The target, the PIN domain nuclease of a toxin-antitoxin system from Acidobacteriota: MTAYLLDTHYWIWLQLGDASQLKSDARDELLAIQRKRTLFLSAISILEIARLSSDGLLDLSMSVDQFVEVAIRSGGLQLLPLTTRILIESTRLPGTIHCDPADRLLVATTREHGLTLVTRDKALNKYAEQGHLNAYKL

The starting binder, a nanobody: EVQLVESGGGLVQPGGSLRLSCAASGYTVSSRQNGWYRQAPGKGREFVAAIFVTGLTAYADSVKGRFTISRDNSKNTVYLQMNSLRAEDTAVYYCAARESVFGRPKYWGQGTQVTVSS

The two are predicted to dock like this:
């Protein structure tokens, strides 16, 4: 059974709903994975949402604390921490990858837990073609 | 055109209950986050409850355990069941919907008055 890690955009699109970015078929597939309890979030996505909200780029209309607690506490999405190993591995990923620190942490988390990263990011999907990451371009 | 119409407000005694309805048109309520907000006299608008695409729900601390948000996809309607009402719950209640996930909720109803008075 394949288990998935959402990138931050897919988390936002799924939880808040964005039909222009997440078509109904993709949304329904992710909801099915969530019901099987095989859909994960990285702690780095929490930082990203908090930063977007603080910068006025994302208006959740509720506190970031409430938004995150719903995603995690209600058992819909499972949170993976940024362990010492994940932090270190993010700086020394194999192959060639050109992405910001948050994306490197997502990759390291995905690799550490043997997951498949749900992402449309071109650099991350190119990296997956090298064989160092399982990605699902949904 | 997205439109939201609230109903169900009124005058109620402390400890009483009300059910607010938000009839939506121009989108499917299950495809976006829907929320309830309220504004008391002399105060800013505050978050009350949300239901997400995932079906998960969030509540302001002041209403947890007393209020329940839900939706009925066949009627394209969002509800707020309010139990154990208190004087502090007196406010105009608004339903809201987003146009974009990165923006503020763009669409708001006209509001429905809830007054809790002994």
């Amino acid at each position: 059974m394949t288990a998935y890690l959402l990138d931050t955009h897919y988390w936002i699109w799924l939880q808040l709903g964005d039909a222009s970015q997440l078509k109904s078929d993709a949304r329904d597939e992710l909801l099915a994975i969530q019901r099987k309890r095989t859909l994960f979030l990285s702690a780095i996505s929490i930082l990203e949402i908090a930063r977007l909200s603080s910068d006025g780029l994302l208006d959740l209309s509720m506190s970031v604390d409430q938004f995150v607690e719903v995603a995690i506490r209600s058992g819909g999405l499972q949170l993976l921490p940024l362990t010492t190993r994940i932090l270190i591995e993010s700086t020394r990923l194999p192959g060639t990858i050109h992405c910001d620190p948050a994306d490197r942490l997502l990759v390291a988390t995905t690799r550490e837990h043997g997951l498949t990263l749900v992402t449309r990011d071109k650099a991350l999907n190119k990296y997956a073609e090298q064989g160092h990451l399982n990605a699902y371009k949904l | 055109e997205v439109q939201l119409v609230e109903s169900g407000g009124g005058l109620v005694q402390p400890g009483g209950s009300l059910r607010l309805s938000c009839a939506a048109s121009g989108y499917t309520v299950s495809s976006r986050q829907n929320g309830w907000y309220r504004q008391a006299p002399g105060k800013g608008r505050e978050f009350v409850a949300a239901i997400f695409v995932t079906g998960l729900t969030a509540y302001a601390d002041s209403v947890k355990g007393r209020f329940t948000i839900s939706r009925d996809n066949s009627k394209n309607t969002v509800y707020l069941q309010m139990n154990s009402l208190r004087a502090e719950d007196t406010a105009v209640y608004y339903c809201a919907a987003r146009e974009s996930v990165f923006g503020r909720p763009k669409y708001w109803g006209q509001g429905t008055q809830v007054t809790v008075s002994s």

Residues are numbered sequentially along each chain, not by an antibody scheme. All structures and binding effects described here were computed, not observed.

The site combined two helical stretches of the target, around I12 to L16 and Q66 to V70, with a loop that included L58 to M62. The binder's CDR2 set F52 against target Q15, L16, M62, F67 and V70. CDR1 touched target L16, while CDR3 reached target I12, W13 and the loop, which framework residues also met. Each design was compared with its parent, the best sequence up to that point.

The first design, V53Q in CDR2, was predicted to be very harmful. Valine had rested against target R27 and shared a backbone hydrogen bond with target Q15. With glutamine the binder could not be placed reliably, so no contacts were available to explain the result.

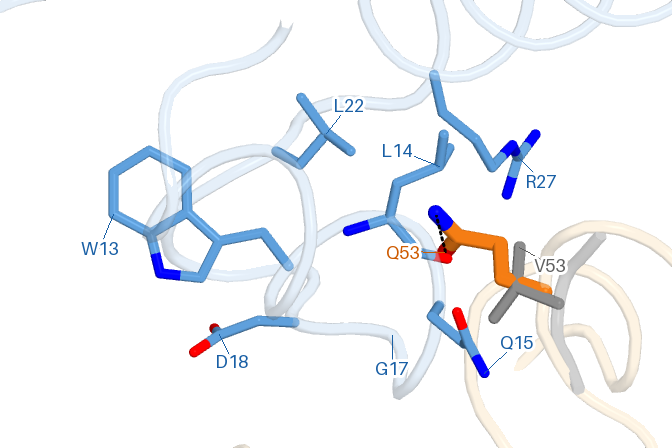
V53Q beside target W13, L14, Q15 and R27, with the old side chain gray, the new one orange and target residues blue. These views use one predicted model apiece and draw its polar contacts as dashes; the text counts only contacts that most of the models share.

G103R, in CDR3, outperformed the starting sequence in silico and became the parent. Arginine only grazed target D59, as glycine had, so direct contact did not explain the gain. New hydrogen bonds appeared elsewhere, from the backbone of binder F102 to target D59 and from that of T57 to target R73. Replacing a flexible glycine may have steadied the loop.

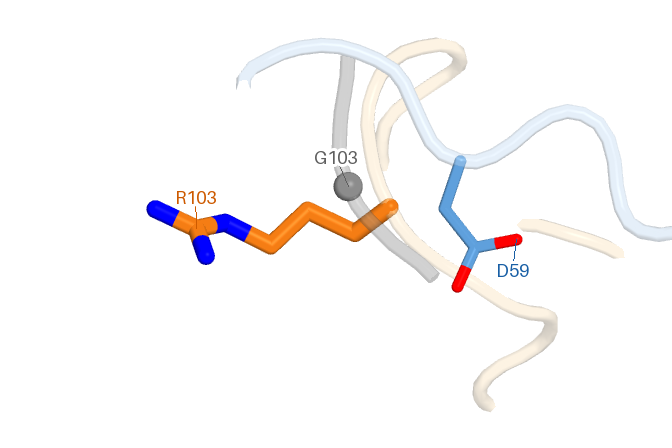
G103R beside target D59.

Combining V53N, T57Y and F102L brought a large predicted loss. The parent's residues had bonded through their backbones to target Q15, R73 and D59, respectively, and F102 had also lain against target I12 and L58. The new design had no dependable pose, and no single mutation could be blamed.

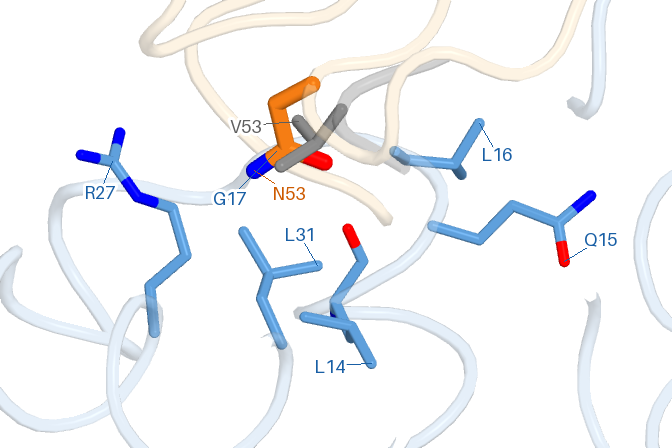
V53N near target L14, Q15 and R27.

R32V in CDR1, paired with F52W, underperformed badly in silico. Valine lost arginine's faint contact with target L16 and G17, and tryptophan kept only L16 of the phenylalanine's partners. The binder shifted, and its Q33 left target L16. The larger ring may not have fitted, although its effect was not separated from that of R32V.

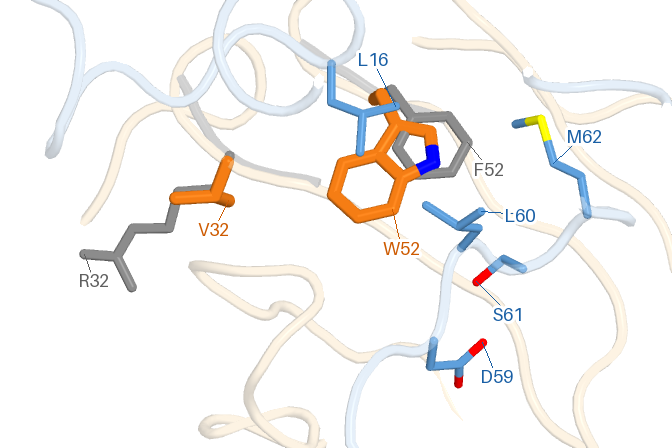
F52W and R32V with target L16 and D59 to M62, the old binder overlaid on the new pose.

Q33M, V53Q and F102Y together were predicted to be helpful, and all were carried forward. M33 preserved the contacts with target L16. Q53 added a hydrogen bond to the backbone of target L14 and a contact with G17. Y102 still lay against target I12 and L58, but also hydrogen-bonded to H9 and W13, as a hydroxyl-bearing ring can. Credit could not be divided, but V53Q, a predicted loss on its own in the starting binder, was evidently acceptable in this setting.

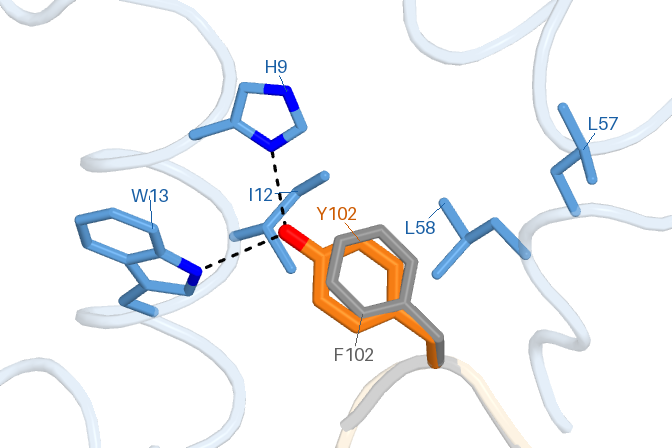
F102Y among target H9, I12, W13 and L58.

R32Y with the reversion Y102F produced a large predicted loss. Y32 gave up arginine's contact with target G17. F102 kept the ring's packing but lost the hydrogen bonds to target H9, W13 and D59. The pose moved, pulling binder F52 from target F67 and V70. This suggested a role for the hydroxyl, though R32Y could equally have been responsible.

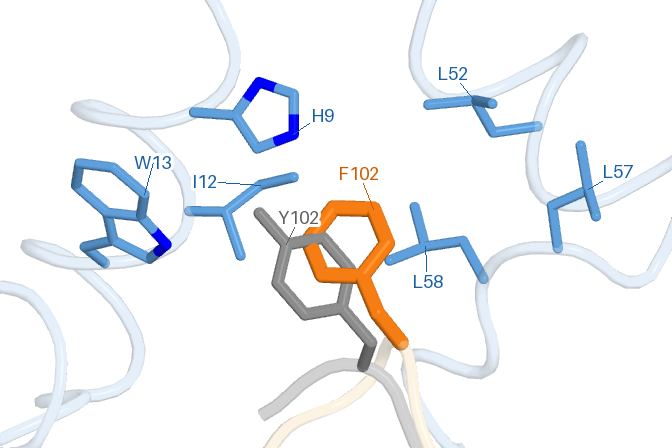
Y102F among target H9, I12, W13 and L58.

T54N and R104P gave a predicted gain, and the pair entered the parent. In CDR2, threonine had simply touched target L14, whereas asparagine lay against Q15 and Q34 and hydrogen-bonded to Q34 through both side chain and backbone. Its amide plausibly suited these polar neighbors. Proline touched target D59 as arginine had, and may have stiffened CDR3. Elsewhere, binder R98 formed a salt bridge with target D59 and Q53 bonded to the backbone of target W13, while Y102 lost its bond to target H9.

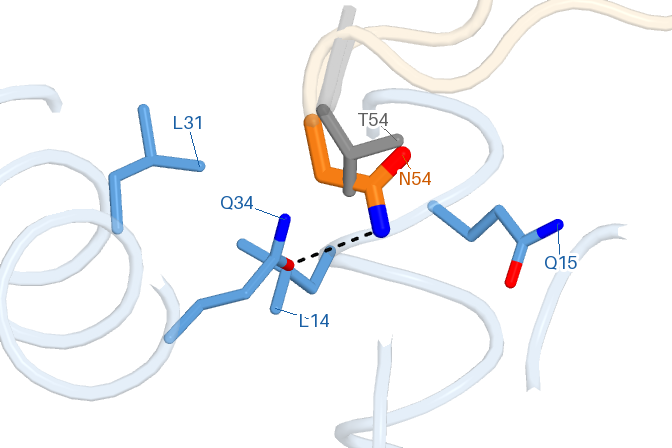
T54N near target L14, Q15, L31 and Q34.

A design with S31Y, A50S and N54S fell far below the parent in silico. Y31 leaned on target R27, which serine had only brushed, and S50 lost alanine's marginal contact with target M62. S54 bonded to the backbone of target Q15 and abandoned Q34, perhaps being too short to reach it. Binder F47 and F52 also lost contact with target M62 and F67, respectively, so the damage may have had several sources.

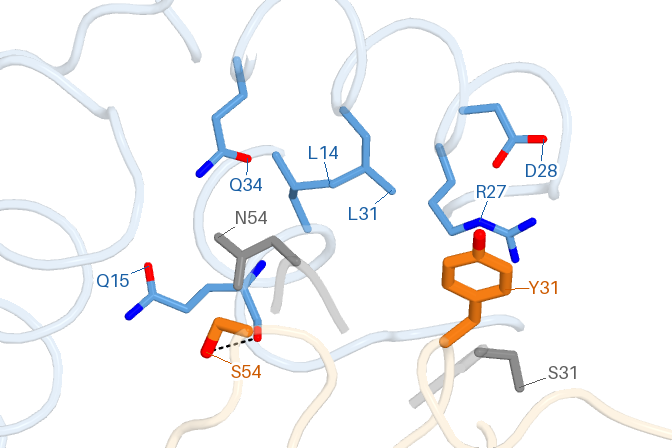
N54S and S31Y near target Q15, R27 and Q34.

R32Y and T57R were together predicted to be strongly harmful. In the parent, R32 touched target G17 and the backbone of T57 bonded to target R73. An arginine near R73 might be repelled, but without a trustworthy pose this remained conjecture.

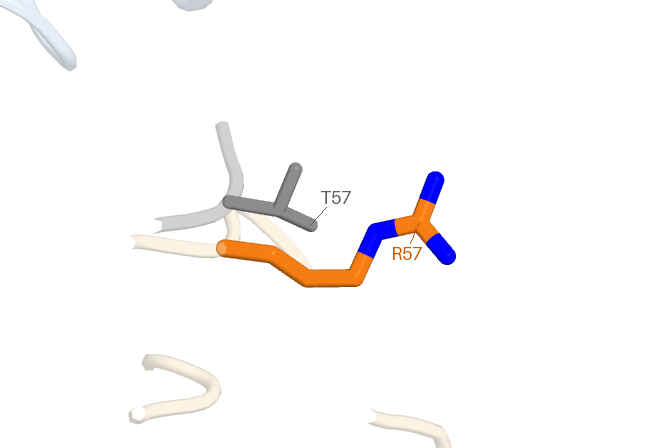
T57R, with no target residue close enough to be drawn.

F52T alone caused a large predicted loss. Phenylalanine had spanned target Q15, L16, M62, F67 and V70, while threonine scarcely reached Q15. A small polar side chain probably left this mostly hydrophobic patch unfilled.

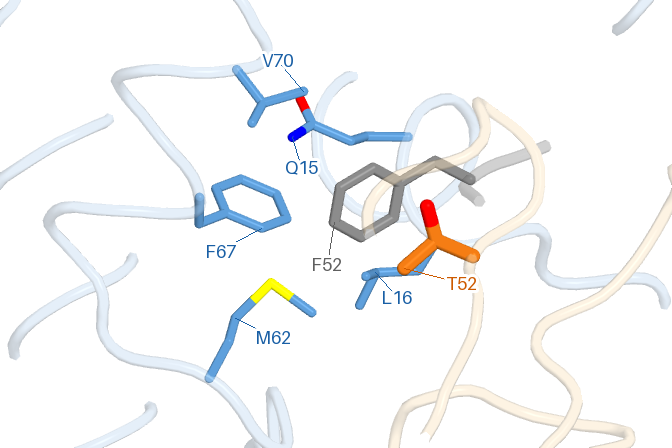
F52T facing target Q15, L16, M62, F67 and V70.

Q53I underperformed the parent by a wide margin in silico. Isoleucine touched target L14, G17 and R27, but the hydrogen bonds to the backbone of W13, L14 and Q15 disappeared, and neighboring binder N54 lost its backbone bond to target Q34. In this parent, hydrophobic contact apparently could not replace an amide that satisfied exposed backbone groups at the end of a helix.

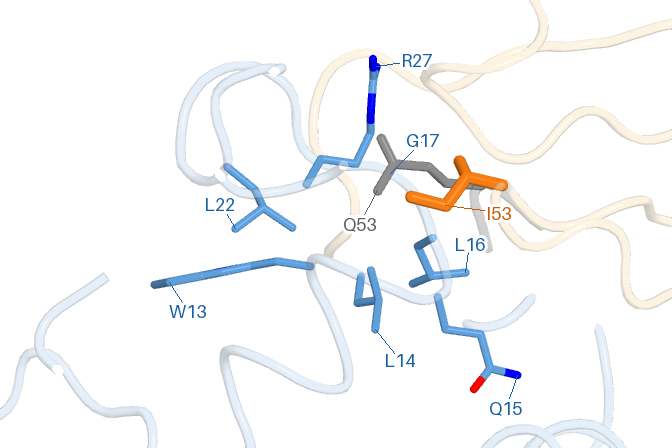
Q53I beside target W13, L14, Q15, G17 and R27.

R32K, Y59F and Y102E in combination were predicted to be harmful. K32 still touched target G17, and the backbone of F59 still bonded to target Q66. E102 retained the backbone bond to target D59 but lost tyrosine's packing on I12 and L58 and its bond to W13. A charge in place of a ring at this hydrophobic spot was the likeliest cause, though it was not tested alone.

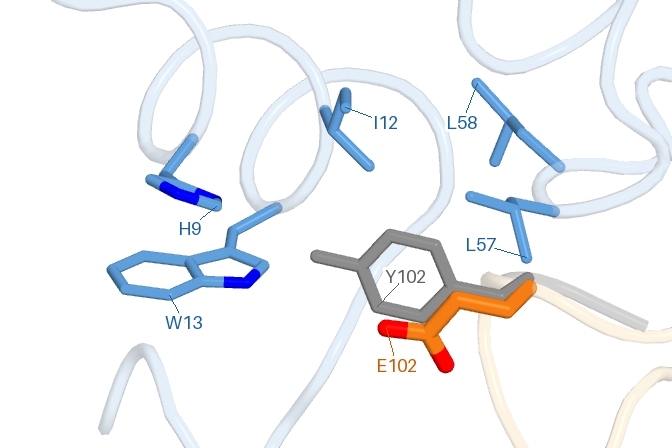
Y102E among target H9, I12, W13 and L58.

F52Y added only a hydroxyl, and the result was a large predicted loss. Tyrosine touched the same target residues as phenylalanine, so its own contacts offered no explanation. Nearby, binder Q53 lost its bond to target W13, L56 left target G76, and T57 lost its bond to target R73. The hydroxyl may have nudged CDR2 out of position.

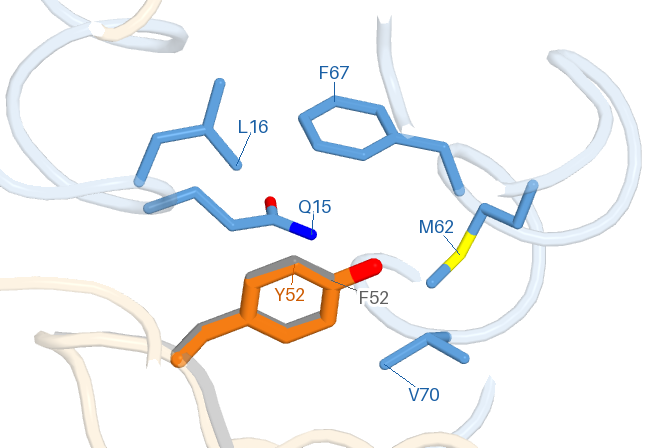
F52Y facing target Q15, L16, M62, F67 and V70.

P105T, in CDR3, was predicted to be very harmful. Proline had hardly touched target S61, and threonine made no lasting contact. However, the salt bridge from binder R98 to target D59 vanished, as did the packing of Y37 on target S61. Proline's rigidity may have supported the loop's shape, an indirect role that its contacts would not reveal.

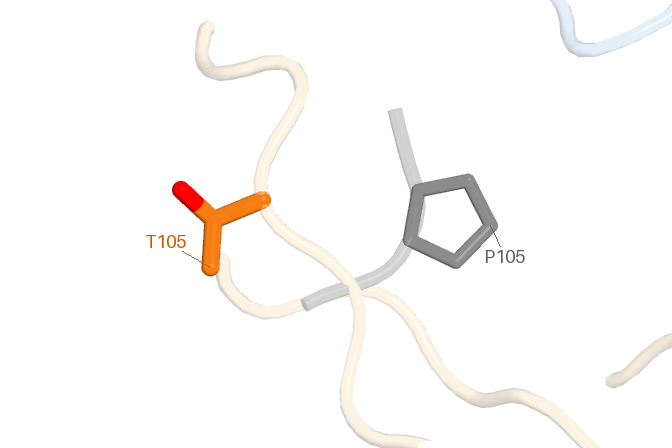
P105T, with the old binder overlaid on the new pose and no target residue close enough to be drawn.

R32N, F52L and R103K jointly underperformed by a large margin in silico. N32 only skimmed target L16 and G17. L52 kept Q15 but lost the hydrophobic target residues that phenylalanine had covered. K103 lacked the hydrogen bond that R103 had by then formed with the backbone of target G56. The unfilled patch echoed F52T, although any of the mutations could have contributed.

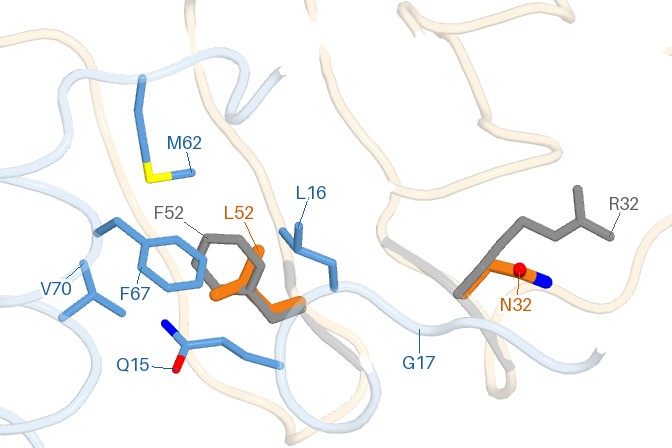
F52L and R32N with target Q15, L16, G17, M62, F67 and V70.

The best design overall carried Q33M, V53Q, T54N, F102Y, G103R and R104P. It far outperformed the starting binder in silico, and its interface was modelled with confidence.

Its sequence: EVQLVESGGGLVQPGGSLRLSCAASGYTVSSRMNGWYRQAPGKGREFVAAIFQNGLTAYADSVKGRFTISRDNSKNTVYLQMNSLRAEDTAVYYCAARESVYRPPKYWGQGTQVTVSS

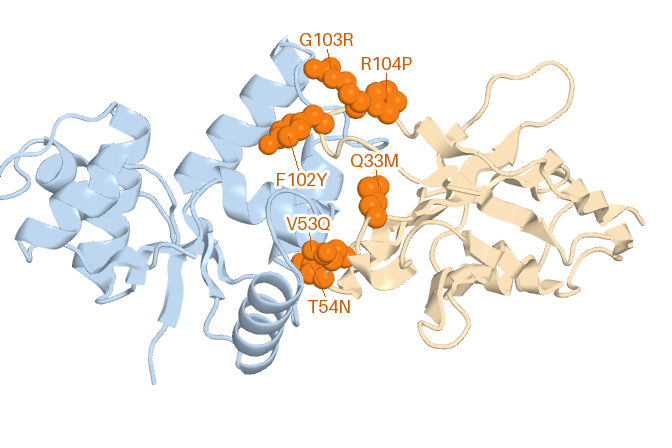
The final complex, with the target pale blue, the binder pale orange and side chains that differ from the start as orange spheres.

For this target, the predictions favor phenylalanine at binder position 52, covering target L16, M62, F67 and V70. Every design with a smaller, larger or more polar residue there fared much worse. Beside it they favor amides: Q53 for the target's W13 to Q15 backbone, though its value depended on the surrounding sequence, and N54 for target Q34. In CDR3 they favor a hydrogen-bonding aromatic residue at 102, against target I12, W13 and L58, along with R98 for target D59 and S61, arginine at 103 and proline at 105. M33 and P104 belonged to predicted gains but were never tested alone.

The predictions argue against a hydrophobic replacement for Q53, against disturbing P105 and, more tentatively, against a shorter residue at 54 or an acid at 102. Replacing R32 or T57 also warrants caution, although those mutations always came with others.